A phenylalanine on a loop, with a methionine beside it, is the landmark of this site on HutX, a cytosolic heme utilization carrier protein from Mailhella. The binder is a minibinder of 63 residues. All structures and binding effects here are a prediction model's presumably reasonable guesses, not measurements.

Target sequence: MNSCHYEETLAEKVAAALEQKKPWMLASLAGECGATEKEVAMALPEGMCAFTDGENFTRVWESLGEWEKATFIMQHEGHVIEIACRIPVGKTGHGYYNIMGEGALGGHIKADAIADIAFLSLPFMGLESHSVQFFNGEGRVVFSIYAGREKHVIIPSVKEAFLRLRKDLAA

Starting binder: MEEAIFIHSGNEVKIRVFDDNGLIESETLDDEDVEELEKVVEDLIKQLREAGFEVEEIKEEPR

Backbone model:
Amino acid sequence: MNSCHYEETLAEKVAAALEQKKPWMLASLAGECGATEKEVAMALPEGMCAFTDGENFTRVWESLGEWEKATFIMQHEGHVIEIACRIPVGKTGHGYYNIMGEGALGGHIKADAIADIAFLSLPFMGLESHSVQFFNGEGRVVFSIYAGREKHVIIPSVKEAFLRLRKDLAA
Amino acid sequence: MEEAIFIHSGNEVKIRVFDDNGLIESETLDDEDVEELEKVVEDLIKQLREAGFEVEEIKEEPR
């Protein structure tokens, strides 16, 4: 007796993972589904994620400066670095976007290595969450910026700024 | 290893959630309305335990 085996699509795997009622970051969702972070982000249900080209890096980054609170998260080789801060404006030069002012977050970002940017609305166990995800050319997140909270909810002005930026730049 | 840690300090709760692949959630919640904050946190803990996570709560004095 022969049997027919159906292969799940990535969208089906993502939907099944979301039904598990556990928290997800793109990295953990990617691991669960056997795909890249960009691929799982693209497979999220409508309304949860929208993309813009990495050429918009400076416009996106500088718009985040209006957020009253944010958290910068960078993952590297299993290390997770978190900085709760406002997002500083930098200056392009010498092949970098250079963040050299006062504040907790400083550095030099290779903006031309950012291939894609996503506006992600992936809830934490029913708790609203909005973030901007920055992808390299291999579909992996380089770093993320999460909308800040007060009174256990996302700050309304930050949410408004996030949604406005998404509407202006992403399909 | 599916574990979550909730660290309470004053009107703030820091939340870290881990699975076999490492850290999967990092949040900080605060609210001057301690009762409302406790309701949100209690619901989150309930959901995590229903999902199979071991949840530890730690209370720290504010500094």
């Amino acid at each position: 007796m022969n049997s027919c085996h159906y292969e799940e699509t990535l969208a089906e795997k993502v939907a099944a993972a979301l039904e598990q009622k556990k928290p997800w970051m793109l990295a953990s969702l990617a691991g669960e589904c056997g795909a890249t972070e960009k691929e799982v982000a693209m497979a999220l249900p409508e309304g949860m994620c929208a993309f813009t080209d990495g050429e918009n890096f400076t416009r996106v980054w500088e718009s985040l400066g209006e957020w009253e609170k944010a958290t910068f998260i960078m993952q590297h080789e299993g290390h997770v670095i978190e900085i709760a801060c406002r997002i500083p404006v930098g200056k392009t030069g010498h092949g970098y976007y250079n963040i050299m002012g006062e504040g907790a977050l400083g550095g030099h970002i290779k903006a031309d290595a950012i291939a894609d940017i996503a506006f992600l609305s992936l809830p934490f166990m029913g708790l609203e969450s909005h973030s901007v995800q920055f992808f390299n050319g291999e579909g992996r997140v380089v770093f993320s910026i999460y909308a800040g909270r007060e009174k256990h909810v996302i700050i309304p002005s930050v949410k408004e700024a996030f949604l406005r930026l998404r509407k202006d730049l992403a399909a | 290893m599916e574990e979550a840690i909730f660290i309470h300090s004053g009107n703030e709760v820091k939340i870290r959630v881990f699975d076999d692949n490492g850290l999967i959630e990092s949040e900080t919640l605060d609210d001057e309305d301690v009762e409302e904050l406790e309701k949100v946190v209690e619901d989150l803990i309930k959901q995590l335990r229903e999902a199979g996570f071991e949840v530890e709560e730690i209370k720290e004095e504010p500094r």

That landmark is the target's Phe124. The starting binder meets it with Ile15 and Val17 from its second strand, Glu25 and Glu27 from its third strand, and Leu44 from its helix. Each trial makes one or two swaps in the running best, initially this design, and is judged against it.

What does arginine in place of Ser26, on the binder's third strand, do?

Result: The design is predicted to bind better and becomes the running best. Serine makes a hydrogen bond to the target's Glu82. Arginine forms a salt bridge there and also lies against the target's Met25 and Ile73, so both its charge and its length probably help. Nearby, the backbone of binder Ile24 gains hydrogen bonds to target Met25 and Ser28, though a few contacts elsewhere are lost.

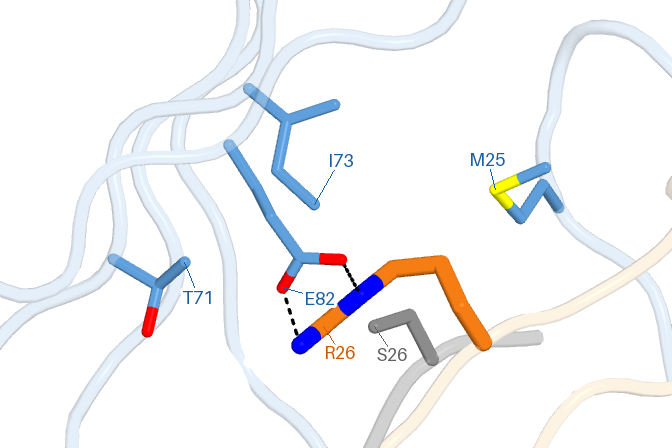
Arginine (orange) in place of Ser26 (gray), with target Met25, Thr71, Ile73 and Glu82 in blue. These views use one predicted model apiece and draw its polar contacts as dashes; the text counts only contacts that most of the models share.

What about serine in place of Asp30, at the end of that strand, with lysine in place of Asp31 in the following loop?

Result: A large predicted loss, with no reliable placement on the target. In the running best, Asp30 forms a salt bridge with target Lys69, while Asp31 rests against target Lys151 and hydrogen bonds to His152. Removing two negative charges and adding a positive one plausibly sets up repulsion from these lysines.

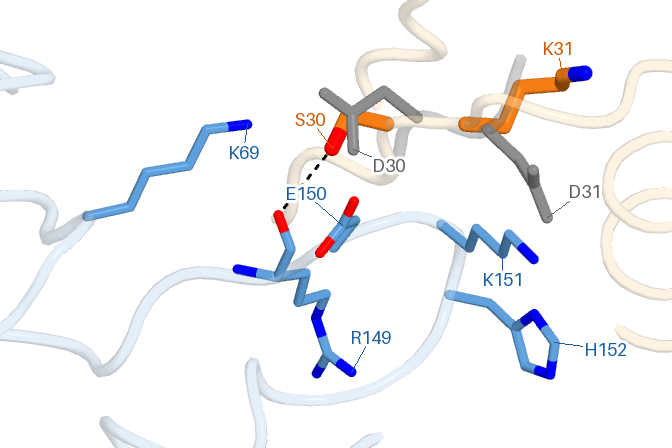
Serine in place of Asp30 and lysine in place of Asp31, near target Lys69, Lys151 and His152.

How does the binder fare with glycine in place of Arg26 and, in the helix, alanine in place of Leu44?

Result: It is predicted to bind far worse, and its position becomes uncertain. Glycine gives up the side chain that reaches target Glu82, Met25 and Ile73, and its flexibility may weaken the strand. Alanine is probably too short to match leucine's contact with target Leu127. Either swap, or both, could be responsible.

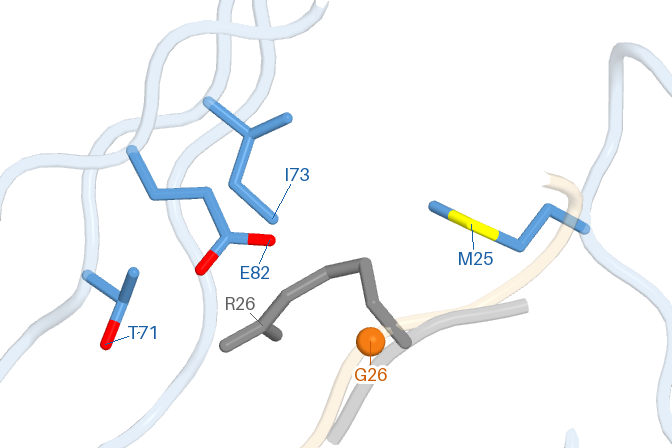
Glycine in place of Arg26, with target Met25, Ile73 and Glu82.

Does glutamate in place of the binder's Asp30 make a difference?

Result: The swap is predicted to be harmless, but brings no gain and is not kept. The backbone hydrogen bonds to target Lys151 and His152 remain, while the salt bridge to target Lys69 disappears. That bridge therefore seems dispensable, at least while the position stays acidic.

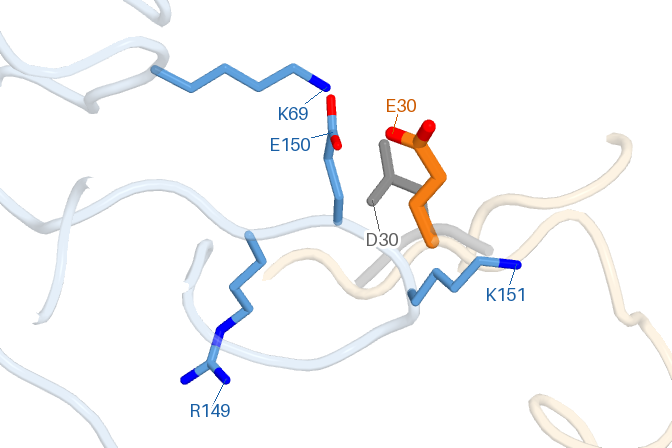
Glutamate in place of Asp30, with target Lys69, Arg149, Glu150 and Lys151.

What happens in the binder's helix with isoleucine in place of Leu44 and leucine in place of Ala51?

Result: The pair is predicted to be helpful, and both swaps join Arg26 in the running best. Position 44 shifts its contact from target Leu127 to Met125, a suitably nonpolar partner. Where Ala51 sits against target Lys21, leucine only grazes Gln20, Lys21 and Lys22. The helix may fit these loops better, but the contacts offer no clear explanation, and neither swap can claim the credit.

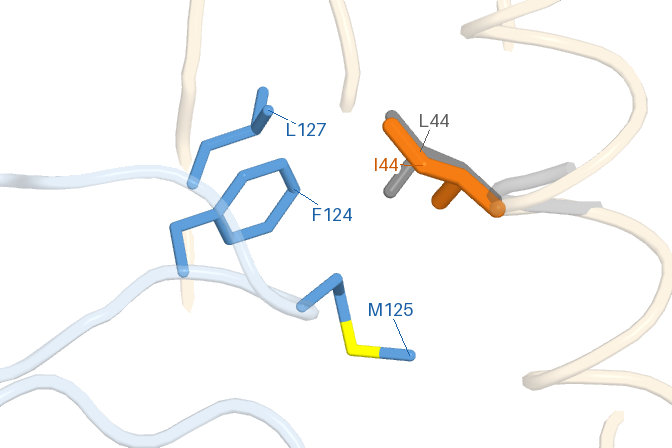
Isoleucine in place of Leu44, with target Phe124, Met125 and Leu127.

What follows from proline in place of Glu27, on the third strand, and aspartate in place of Gln47, in the helix?

Result: Binding is predicted to be far worse, and no dependable complex emerges. Glu27 normally lies against target Phe124 and forms a salt bridge with Arg149, while Gln47 touches target Met125. Proline removes the charge and may distort the strand, and aspartate puts a short, charged group beside a nonpolar partner.

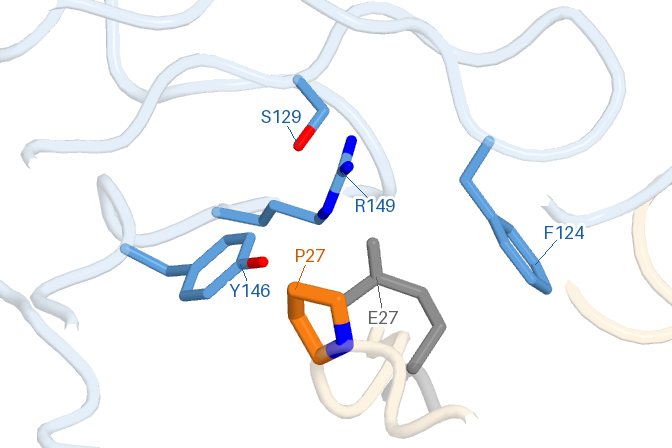
Proline in place of Glu27, with target Phe124, Ser129, Tyr146 and Arg149.

How about isoleucine in place of Glu36, in the binder's helix?

Result: Predicted binding is about the same, and the running best stands. Glutamate leans on target His152, which isoleucine scarcely reaches, while binder Arg26 picks up a contact with target Met25. The contact at position 36 appears to matter little.

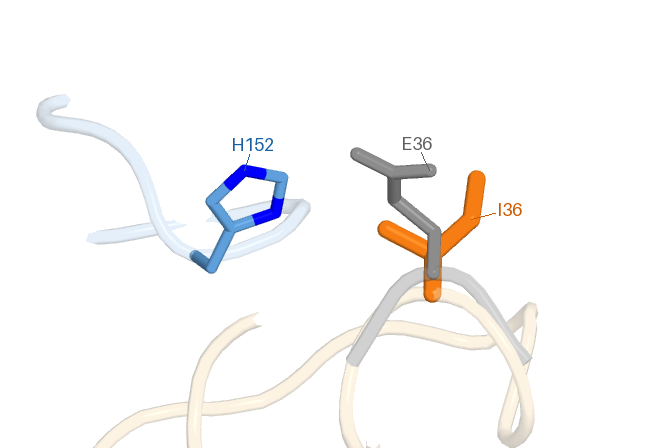
Isoleucine in place of Glu36, beside target His152.

What do serine in place of Arg26 and glutamine in place of Glu27, neighbors on the third strand, do together?

Result: A predicted loss. The salt bridges to target Glu82 and Arg149 both become hydrogen bonds from neutral side chains. Position 27 still touches target Phe124, but position 26 loses target Ile73, and the backbone of binder Ile24 lets go of target Ser28. Undoing the earlier arginine swap probably contributes, so glutamine's own cost is unknown.

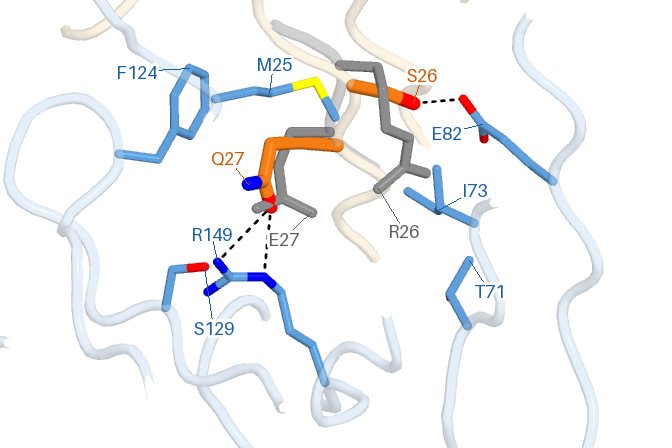
Serine in place of Arg26 and glutamine in place of Glu27, with target Ile73, Glu82, Phe124 and Arg149.

What is the effect of proline in place of Glu25, on the same strand?

Result: It is predicted to be very harmful, leaving the binder without a convincing position. Glutamate lies against target Pro23 and Phe124. Proline is nonpolar enough for such neighbors, but it lacks a backbone amide hydrogen and restricts the chain's shape, so the likely damage is to the strand itself.

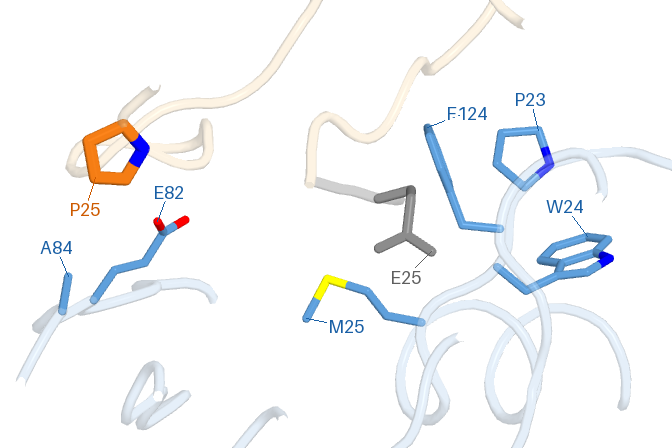
Proline in place of Glu25, laid onto the earlier design's pose, with target Pro23, Trp24, Met25 and Phe124.

What does lysine in place of the binder's Asp31 do alone?

Result: A large predicted loss, with no trustworthy arrangement of the two proteins. The aspartate that hydrogen bonds to target His152 gives way to a positive charge beside target Lys151, and repulsion is a reasonable inference. This swap could suffice to explain the earlier loss when it came with serine at position 30.

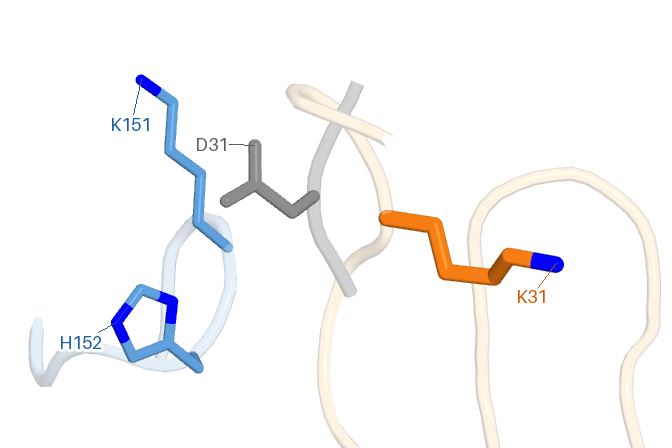
Lysine in place of Asp31, with target Lys151 and His152.

And threonine in place of Asp19, in the loop after the binder's second strand?

Result: The swap is predicted to be harmless, and is not carried forward. Target Lys22 loses its salt bridge with Asp19 and its contact with binder Phe53, and threonine finds no lasting partner, while binder Arg26 gains contact with target Met25. A salt bridge on a loop often adds little because water competes for both charges, which may apply here.

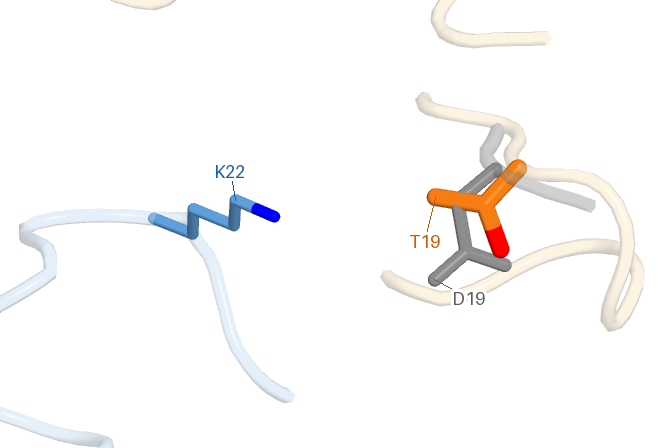
Threonine in place of Asp19, near target Lys22.

How does the helix respond to phenylalanine in place of Leu51?

Result: The design is predicted to bind worse. Leucine only brushes target Gln20, Lys21 and Lys22, whereas the ring presses against Lys21, Lys22 and Met125. These fuller contacts do not explain the loss, though a rigid ring may be harder to accommodate here.

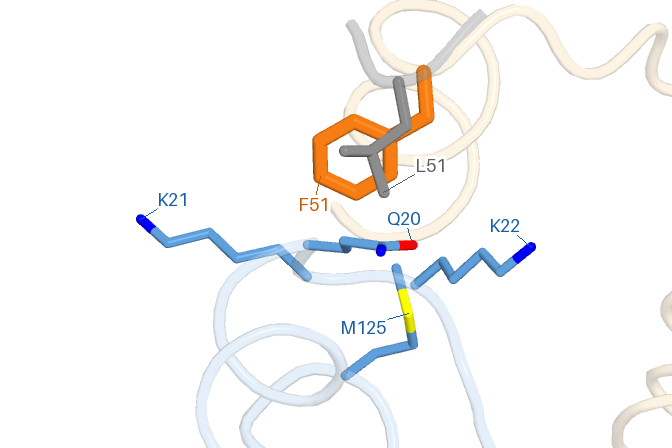
Phenylalanine in place of Leu51, with target Gln20, Lys21, Lys22 and Met125.

What comes of phenylalanine in place of Leu23 and proline in place of Ile24, where a loop enters the binder's third strand?

Result: The pair is predicted to be very harmful, and the binder cannot be placed with any assurance. In the running best, Leu23 touches target Val80, and the Ile24 backbone hydrogen bonds to target Met25 and Ser28. Proline could disrupt that backbone pairing, although the bulkier ring may also contribute.

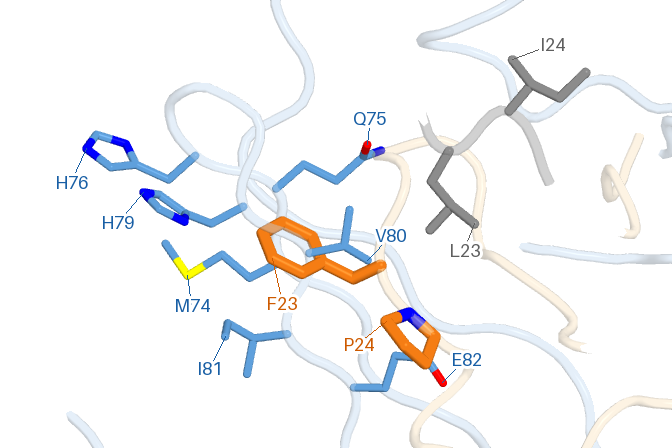
Phenylalanine in place of Leu23 and proline in place of Ile24, laid onto the earlier design's pose, with target His79, Val80, Ile81 and Glu82.

What about tyrosine in place of Ile15, on the second strand, with histidine in place of Asp19 in the loop?

Result: A large predicted loss, again without a reliable complex. Ile15 normally sits against target Phe124, and Asp19 pairs with target Lys22. Since threonine gives up that salt bridge at no predicted cost, suspicion falls on tyrosine crowding the target's ring, but histidine is not ruled out.

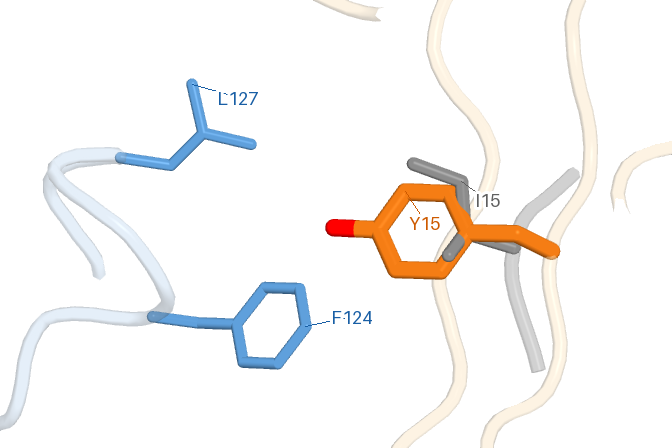
Tyrosine in place of Ile15, with target Phe124 and Leu127.

What happens with serine in place of Glu25 and glutamate in place of Asp30, both on the third strand?

Result: The design is predicted to bind far better, and both swaps enter the running best. Serine keeps the contacts with target Pro23 and Phe124 and adds Trp24. Glu30 keeps the backbone bonds to target Lys151 and His152 and, this time, the salt bridge to Lys69. Binder Arg26 regains target Met25, while binder Asp19 loses its bridge to target Lys22.

A small, neutral side chain plausibly suits the rings around position 25 better than a charge that must shed water. Glutamate at position 30 made no predicted difference in an earlier design, which points toward serine, but serine is not tested alone and the two may cooperate.

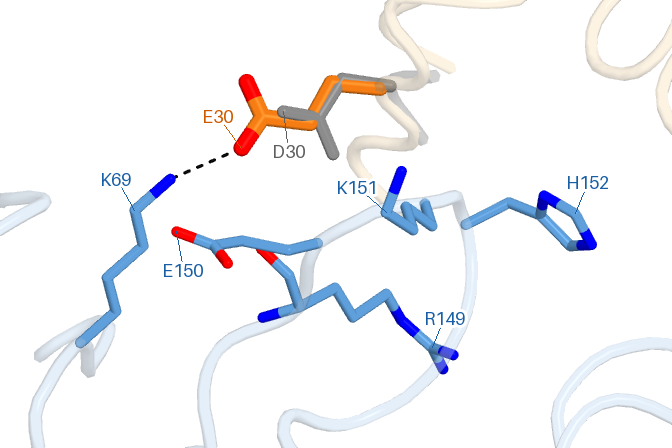
Glutamate in place of Asp30, with target Lys69, Lys151 and His152.

How does the binder fare with valine in place of Leu23, in the loop, and threonine in place of Leu48, in the helix?

Result: It is predicted to bind worse, so neither swap is kept. Valine still reaches target Val80, but threonine holds only target Met125 and loses Pro23. Binder Ser25 also loses target Trp24, and binder Ile44 loses target Phe124, although binder Leu51 gains target Met125. The smaller, more polar threonine may loosen this nonpolar cluster, but valine's share cannot be separated.

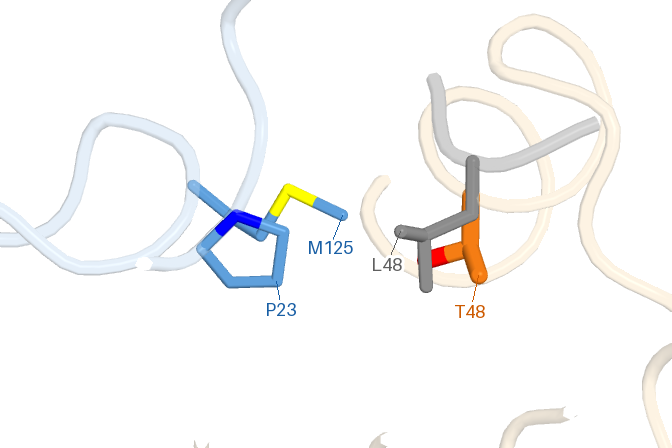
Threonine in place of Leu48, with target Pro23 and Met125.

The overall best carries serine in place of Glu25, arginine in place of Ser26, glutamate in place of Asp30, isoleucine in place of Leu44 and leucine in place of Ala51. It is predicted to bind far better than the start, with a confidently modelled interface.

Final binder: MEEAIFIHSGNEVKIRVFDDNGLISRETLEDEDVEELEKVVEDIIKQLRELGFEVEEIKEEPR

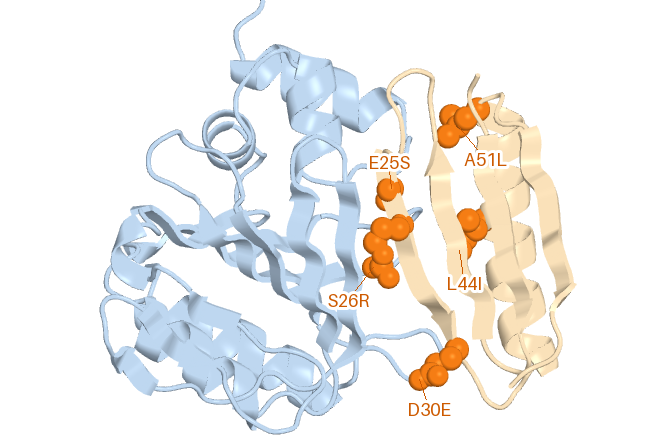
The whole final complex, with the target pale blue, the binder pale orange and side chains that differ from the start as orange spheres.

So what does this target want from a binder? The predictions favor an intact third strand, anchored by backbone hydrogen bonds from binder position 24 to target Met25 and from position 30 to target Lys151 and His152. Between these anchors, they favor a small, neutral residue at 25, arginine at 26 facing target Glu82, and glutamate at 27 facing target Arg149. Either acid serves at 30, followed by aspartate at 31.

Around the target's Pro23, Phe124 and Met125, the favored design uses aliphatic side chains: Ile15, Val17, Ile44 and Leu48, with Leu51 nearby. Binder positions 19 and 36 appear more forgiving. The predictions argue against proline in the third strand, lysine at 31 and phenylalanine at 51. Less certainly, because the evidence comes from paired swaps, they also discourage a bulky ring at 15 and smaller side chains at 44 and 48.